# Designing a nanobody against Trichomonas vaginalis profilin

The target is profilin from Trichomonas vaginalis: MENILNEMIGKCAGAAIFSHTGIVWYTTPGFYTNTNEFRNFANVFVPNSKCVYDGISFQNQVYLTLSLSDEIYIGITNTSFAIMCKCKECIVFAYDENKITYDRLKQATVQLAQKIKENNLDSQDLGK

The starting nanobody, numbered sequentially along its chain, is: EVQLVESGGGLVQAGGSLRLSCAASGFTLSDSFDYWYRQAPGKEREWVAAINTFGRIIYADSVKGRFTISRDNSKNTVYLQMNSLKPEDTAVYYCNVIKLDSSDRIREYWGQGTQVTVSS

The predicted pose of the binder on its target:
């Protein structure tokens, strides 16, 4: 199975795809976090999410919530930002340590999530 | 026209207090992400406090327990209450606002800064 995140390599510091229960499906090379962070990421889009108010913890940094919609989460620090896009069966996560890349990385992350939804890659075949 | 104007700086003795204000015009702060930064002479600018679009707050360790950030949407103003001031708090303090425009693009605004001087 090809790594669907190849489109993200070189566009951000790292990206991942994980299930709505926090199980990791794919990461870019060198991406690291712990299992508790992925489980907390999965809770971003649940009703009454505490992440709206608490933000998320990623690599020992607190990202405070800039925006949360039904399908897109954006969090920032003083130097970095993180974007999550909700798909049917998974979540696409990307981050970078330079805010100047925000518009391009957000567009790339949203486009990857849309590709997953449109091609049924967000289904049993992707997660098998 | 978008402006951020800081005020409330000045000279204060160690142990004293100051309240900084950052008033926004040309846009609303109710859905913004707000930082206070400071820059001491000869040093890099550093963040001090942040308040997100939903009212969640973080502080740098050096000011935790002494400084309080808040936002008053009715006055379109962000505040930094600084208590128990120390000489090392001497710096120019800057307001920084981040928000998304209607196309979900980041817009970042900076004020011109206000001087805080803490004498021993």
């Amino acid at each position: 199975m090809e790594n669907i995140l190849n489109e993200m390599i070189g566009k951000c510091a790292g990206a991942a795809i994980f299930s709505h229960t926090g199980i990791v499906w794919y990461t870019t090379p060198g991406f690291y976090t712990n299992t508790n962070e992925f489980r907390n990421f999965a809770n971003v889009f649940v009703p009454n999410s505490k992440c709206v108010y608490d933000g998320i913890s990623f690599q020992n940094q607190v990202y405070l919530t800039l925006s949360l919609s039904d399908e897109i989460y954006i969090g920032i620090t003083n130097t970095s930002f993180a974007i999550m896009c909700k798909c049917k069966e998974c979540i696409v996560f990307a981050y970078d340590e330079n805010k100047i890349t925000y518009d391009r990385l957000k567009q790339a992350t949203v486009q990857l999530a849309q590709k997953i939804k449109e091609n049924n890659l967000d289904s049993q075949d992707l997660g098998k | 026209e978008v402006q951020l104007v800081e005020s409330g700086g000045g000279l204060v003795q160690a142990g004293g207090s100051l309240r900084l204000s950052c008033a926004a015009s040309g846009f609303t702060l109710s859905d913004s992400f707000d930082y206070w930064y400071r820059q001491a002479p000869g040093k890099e600018r550093e963040w001090v406090a942040a308040i997100n679009t939903f009212g969640r707050i973080i502080y740098a360790d050096s000011v935790k327990g002494r400084f309080t950030i808040s936002r008053d949407n009715s006055k379109n103003t962000v505040y930094l209450q600084m208590n128990s001031l120390k000489p090392e708090d001497t710096a120019v303090y800057y307001c920084n606002v981040i928000k998304l425009d209607s196309s979900d693009r980041i817009r970042e605004y900076w004020g011109q800064g206000t001087q805080v001087t803490v004498s021993s």

All structures and binding effects here are computed estimates that only experiments could confirm.

## 1. N52W

Following N52W in the binder's CDR2, how does predicted binding compare with that of the starting sequence? It is far worse. N52 rests against target L64 and T65 and hydrogen-bonds to the T65 backbone. With tryptophan, no reliable binding arrangement emerges, which suggests that its large rings cannot fit beside this strand. The starting design remains the parent sequence.

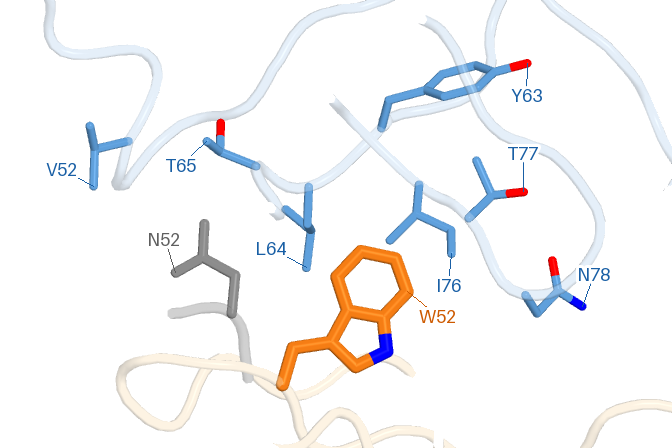
N52W near target L64 and T65, with the old side chain gray, the new one orange and target residues blue. Throughout, dashed lines are the polar contacts of just the one model drawn; the discussion ignores those that don't recur across predictions.

## 2. F54Y

Is complex formation predicted to be favoured or disfavoured by F54Y in CDR2? It is favoured. Phenylalanine lies against target V52, Y53 and T65. Tyrosine keeps V52 and T65 and adds a hydrogen bond to the backbone of target L68, so its hydroxyl may supply a polar anchor while the ring goes on packing. This variant becomes the parent sequence.

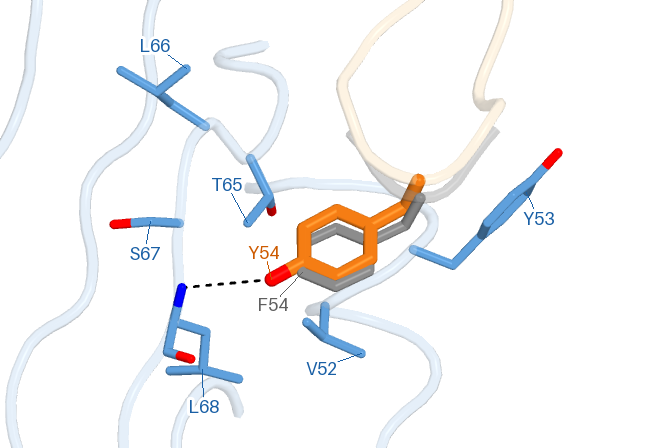
F54Y with target V52, Y53, T65 and L68.

## 3. G55A

Does G55A in CDR2 favour or disfavour modelled binding? It disfavours binding. Glycine only grazes target Y53, and alanine makes no lasting contact. Binder Y35, Y37 and R56 actually gain interactions, so the contacts do not explain the decline. The loop may need a backbone shape that glycine adopts more easily, and G55 stays.

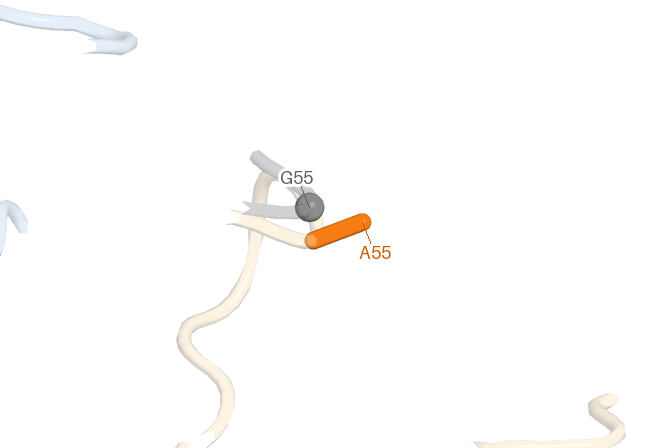
G55A, with no target residue near enough to be drawn.

## 4. R105N

What effect does R105N in CDR3 have on predicted affinity? It has no discernible effect. Arginine and asparagine both lean on target D103, so a positive charge seems unnecessary despite the acidic neighbour. The parent sequence is unchanged.

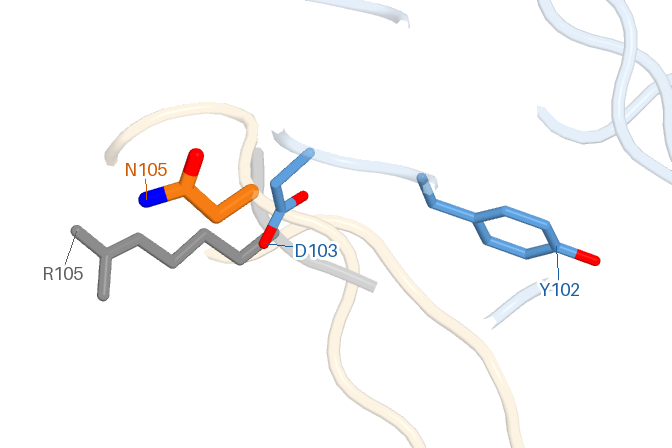
R105N beside target Y102 and D103.

## 5. T53I

With T53I in CDR2, how does the binder's predicted binding compare with the parent sequence's? It is worse. Threonine touches target L66 and hydrogen-bonds to the backbone of T65 and L66. Isoleucine keeps only the packing. Binder N52 and Y54 lose their hydrogen bonds to the target too, although Y54 gains contact with target Y53. The threonine hydroxyl probably helps align the loop with the strand, and T53 is kept.

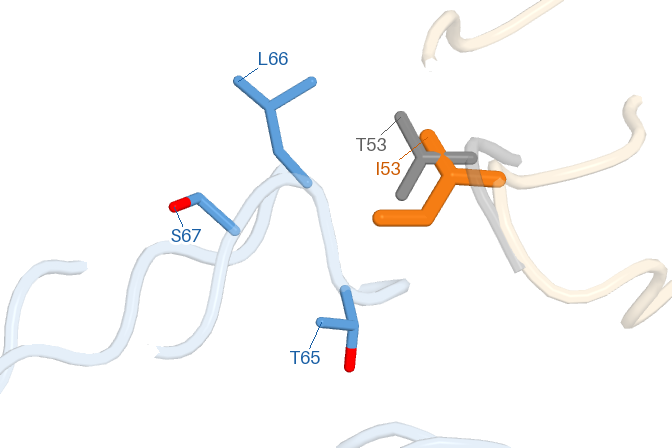
T53I alongside target T65, L66 and S67.

## 6. Y54I

Does the model favour or disfavour complex formation after Y54I in CDR2? It strongly disfavours it. Tyrosine covers target V52 and T65 and bonds to the L68 backbone, whereas the isoleucine variant has no dependable placement on the target. Being hydrophobic is apparently not enough, and a branch so close to the backbone may be the wrong shape. Y54 stays.

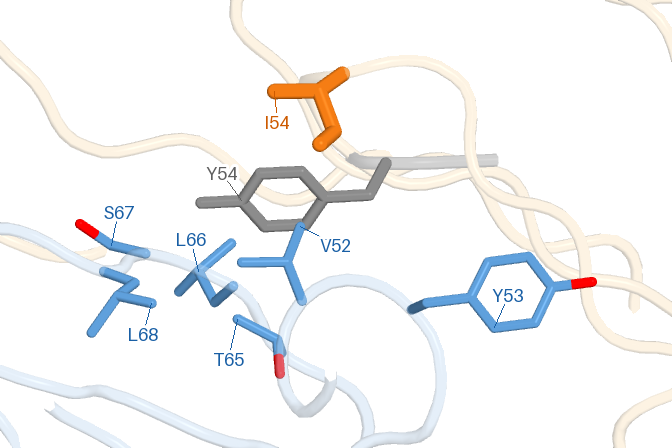
Y54I with target V52, T65 and L68.

## 7. F33H

Is F33H in CDR1 expected to help or hinder binding? It does neither. Phenylalanine sits on a hydrophobic patch of target L64, L66 and I76. Histidine keeps all three, adds T65 and hydrogen-bonds to the L64 backbone, while binder T53 loses its bond to the L66 backbone. These changes may cancel out, and the parent sequence retains F33.

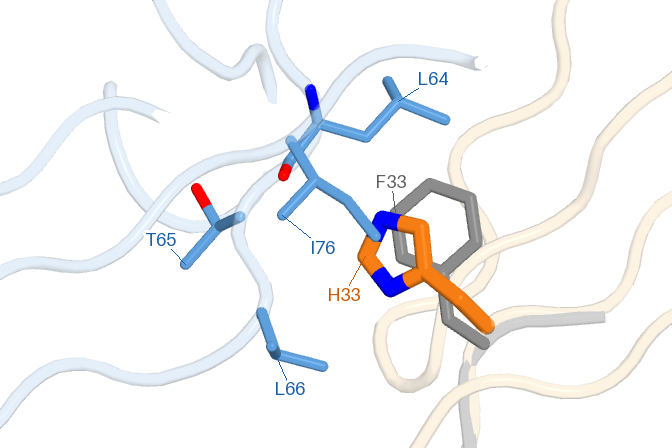
F33H over target L64, T65, L66 and I76.

## 8. N52H

How does N52H in CDR2 affect computed affinity? Affinity decreases. Asparagine touches target L64 and bonds to the T65 backbone, but histidine yields no convincing model of the complex. As with tryptophan, a ring appears too bulky here, even a polar one. The swap is dropped.

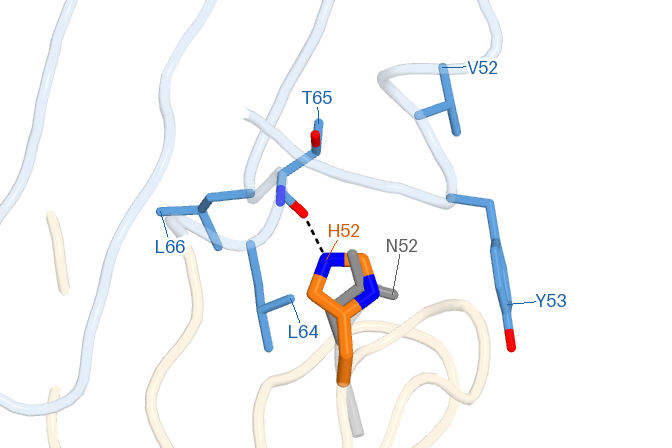
N52H near target L64, T65 and L66.

## 9. N52S

After N52S at the same position, how does the variant compare with the parent sequence? It is predicted to bind better. Serine keeps the contact with target L64 but gives up the hydrogen bond to T65. Meanwhile binder F33 gains contact with target T65, and binder I106 with target L66. Given the results with both rings, small size seems to matter more than that bond, perhaps because it lets the surfaces settle closer. N52S joins F54Y in the parent sequence.

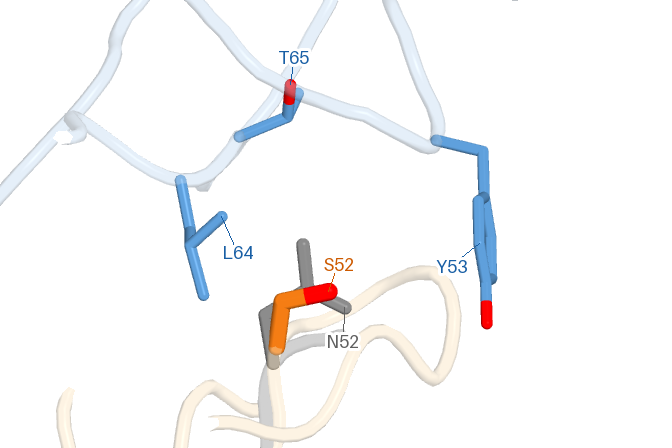
N52S beside target Y53, L64 and T65.

## 10. R56F

Is formation of the modelled complex favoured or disfavoured by R56F in CDR2? It is strongly disfavoured. Arginine lies against target Y53 and L64. Phenylalanine keeps both and adds target D54, while binder F33 loses T65. The contacts alone hardly account for so large a drop, though a rigid, nonpolar ring may sit poorly beside an aspartate. R56 remains.

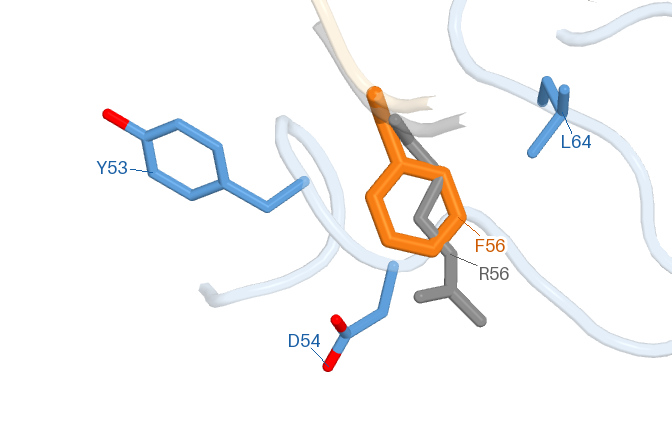
R56F with target Y53, D54 and L64.

## 11. R105S

Does R105S in CDR3 work for or against predicted binding? It does neither. Serine replaces arginine's packing on target D103 with a hydrogen bond. On either side, binder D104 and I106 lose backbone hydrogen bonds to target K106 and D103, respectively. The exchange appears roughly even, and the parent sequence keeps R105.

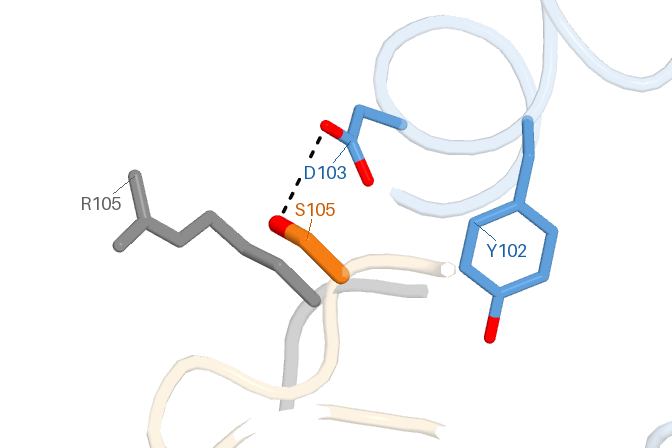
R105S next to target Y102 and D103.

## 12. I58W

What does I58W in CDR2 do to expected affinity? Affinity falls sharply. Isoleucine nestles against target L64, and with tryptophan the binder finds no credible position. Binder residues 33, 52 and 56 also touch L64, so there is probably little room for a double ring. I58 is retained.

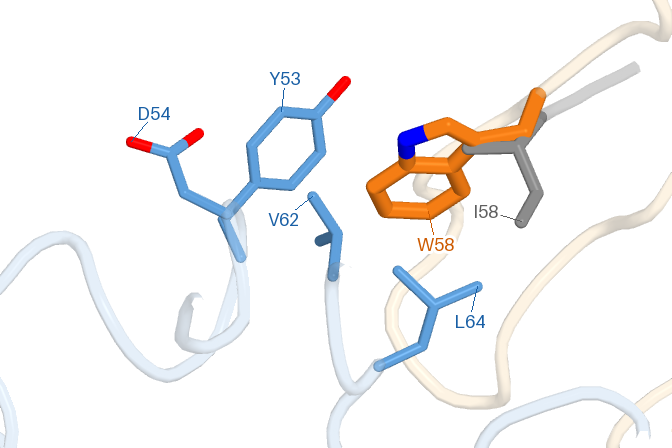
I58W near target V62 and L64.

## 13. Y54R

How does a binder carrying Y54R in CDR2 compare with the parent sequence? It is predicted to bind far worse. In the current parent sequence, tyrosine contacts target V52, Y53 and T65, of which arginine keeps only V52. Binder F33 also loses target T65, while binder T53 loses its hydrogen bond and I98 its packing at target L66. A flexible, charged chain seems unable to fill this site, loosening the surrounding interface. Y54 stays.

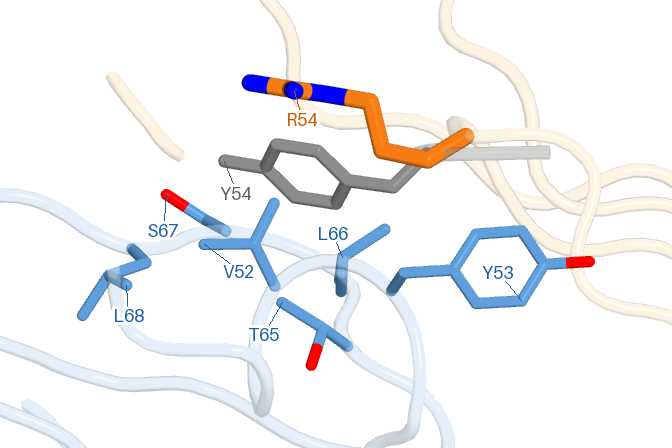
Y54R among target V52, Y53, T65 and L66.

## 14. Y54L

Is complex formation expected to be favoured or disfavoured by Y54L? Neither, as it is about the same. Leucine preserves the contacts with target V52, Y53 and T65, and binder T53 gains a hydrogen bond to the T65 backbone. A ring is therefore not essential in the model. Leucine branches farther from the backbone than isoleucine, which may explain why it fits where its isomer did not. The parent sequence keeps tyrosine.

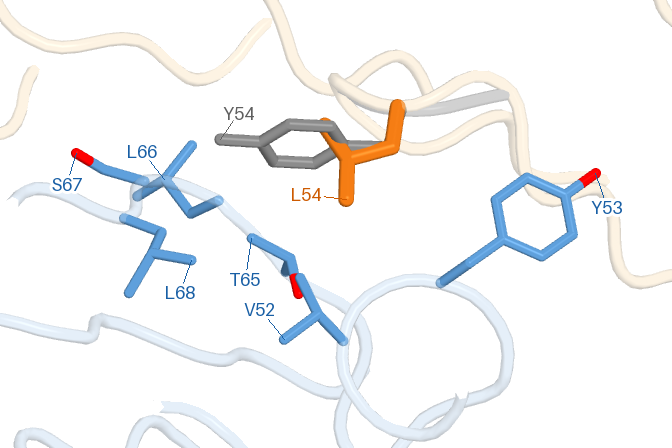
Y54L with target V52, Y53 and T65.

## 15. F33Y

Does F33Y in CDR1 favour or disfavour computed binding? It disfavours binding. Tyrosine holds on to target L64, L66 and I76 but loses phenylalanine's contact with T65, and its hydroxyl forms no hydrogen bond to the target. Since the smaller, polar histidine was tolerated in an earlier parent sequence, the extra length is a likelier problem than polarity alone. F33 is kept.

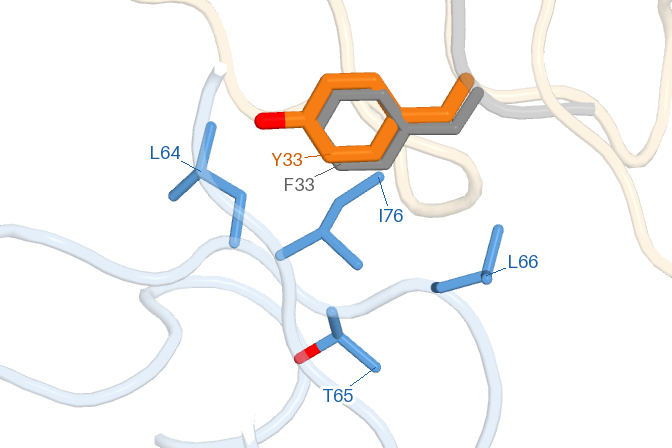
F33Y over target L64, T65, L66 and I76.

## 16. R56G

What is the effect of R56G in CDR2 on predicted affinity? There is no clear effect. Glycine merely brushes target Y53 and L64, where arginine packed. Binder Y54 gains target S67 and binder I58 gains target V62, while binder T53 stops packing on L66 and binder D104 and I106 lose backbone hydrogen bonds. Arginine seems dispensable, so the trouble with phenylalanine probably came from the added ring. The parent sequence is unchanged.

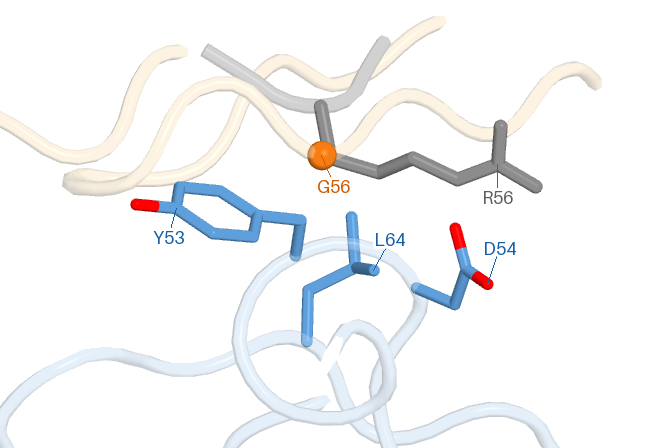
R56G near target Y53, D54 and L64.

## 17. I106L

Following I106L in CDR3, how does the binder compare with the parent sequence? It is predicted to bind better. Isoleucine contacts target L66, I74 and Y102. Leucine leaves the first two and lies against target K99 and Y102, keeping the backbone hydrogen bond to D103. Binder D104 loses its backbone bond to target K106 but retains their salt bridge. The contacts do not clearly explain the gain, though leucine's shape may suit the helix surface better. The swap is carried forward.

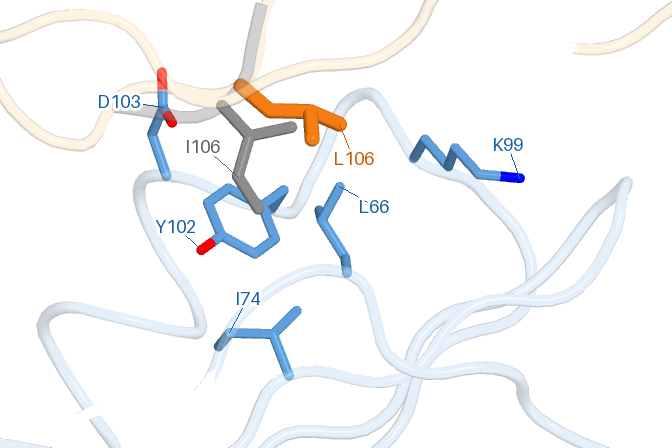
I106L among target L66, I74, K99, Y102 and D103.

## What this target wants from a binder

The best design combines N52S, F54Y and I106L. It has a confidently modelled interface and is predicted to bind far better than the starting nanobody.

Its sequence is: EVQLVESGGGLVQAGGSLRLSCAASGFTLSDSFDYWYRQAPGKEREWVAAISTYGRIIYADSVKGRFTISRDNSKNTVYLQMNSLKPEDTAVYYCNVIKLDSSDRLREYWGQGTQVTVSS

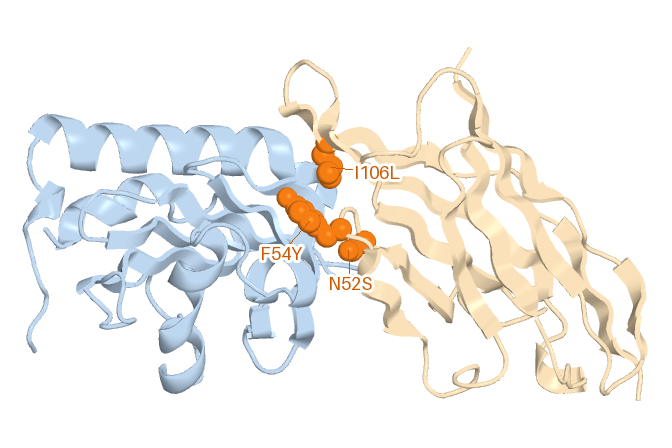
The final complex, with the target pale blue, the binder pale orange and the side chains that differ from the start as orange spheres.

The predictions favour a close fit over the strand residues L64, T65, L66 and I76 of the target. Binder position 33 suits a compact ring, phenylalanine or histidine, and position 58 does well with isoleucine. Position 52 prefers a small serine, 53 a threonine that can hydrogen-bond to the strand's backbone, and 55 a glycine. Position 54 suits tyrosine or leucine against target V52 and T65.

On the target's neighbouring helix, the models favour leucine at binder position 106, against K99 and Y102. Binder I98 and L100 add hydrophobic packing, D104 pairs with target K106, and Y35 and W47 meet the target loop at N78, although none of these was varied. Binder position 105 tolerates asparagine or serine, and 56 tolerates glycine.

The predictions argue against added bulk around target L64: tryptophan or histidine at binder position 52, tryptophan at 58, phenylalanine at 56 and tyrosine at 33. They also disfavour isoleucine at 53 or 54, arginine at 54 and alanine at 55. Overall, they favour modest changes in side-chain shape, and an extra contact does not by itself bring better predicted binding.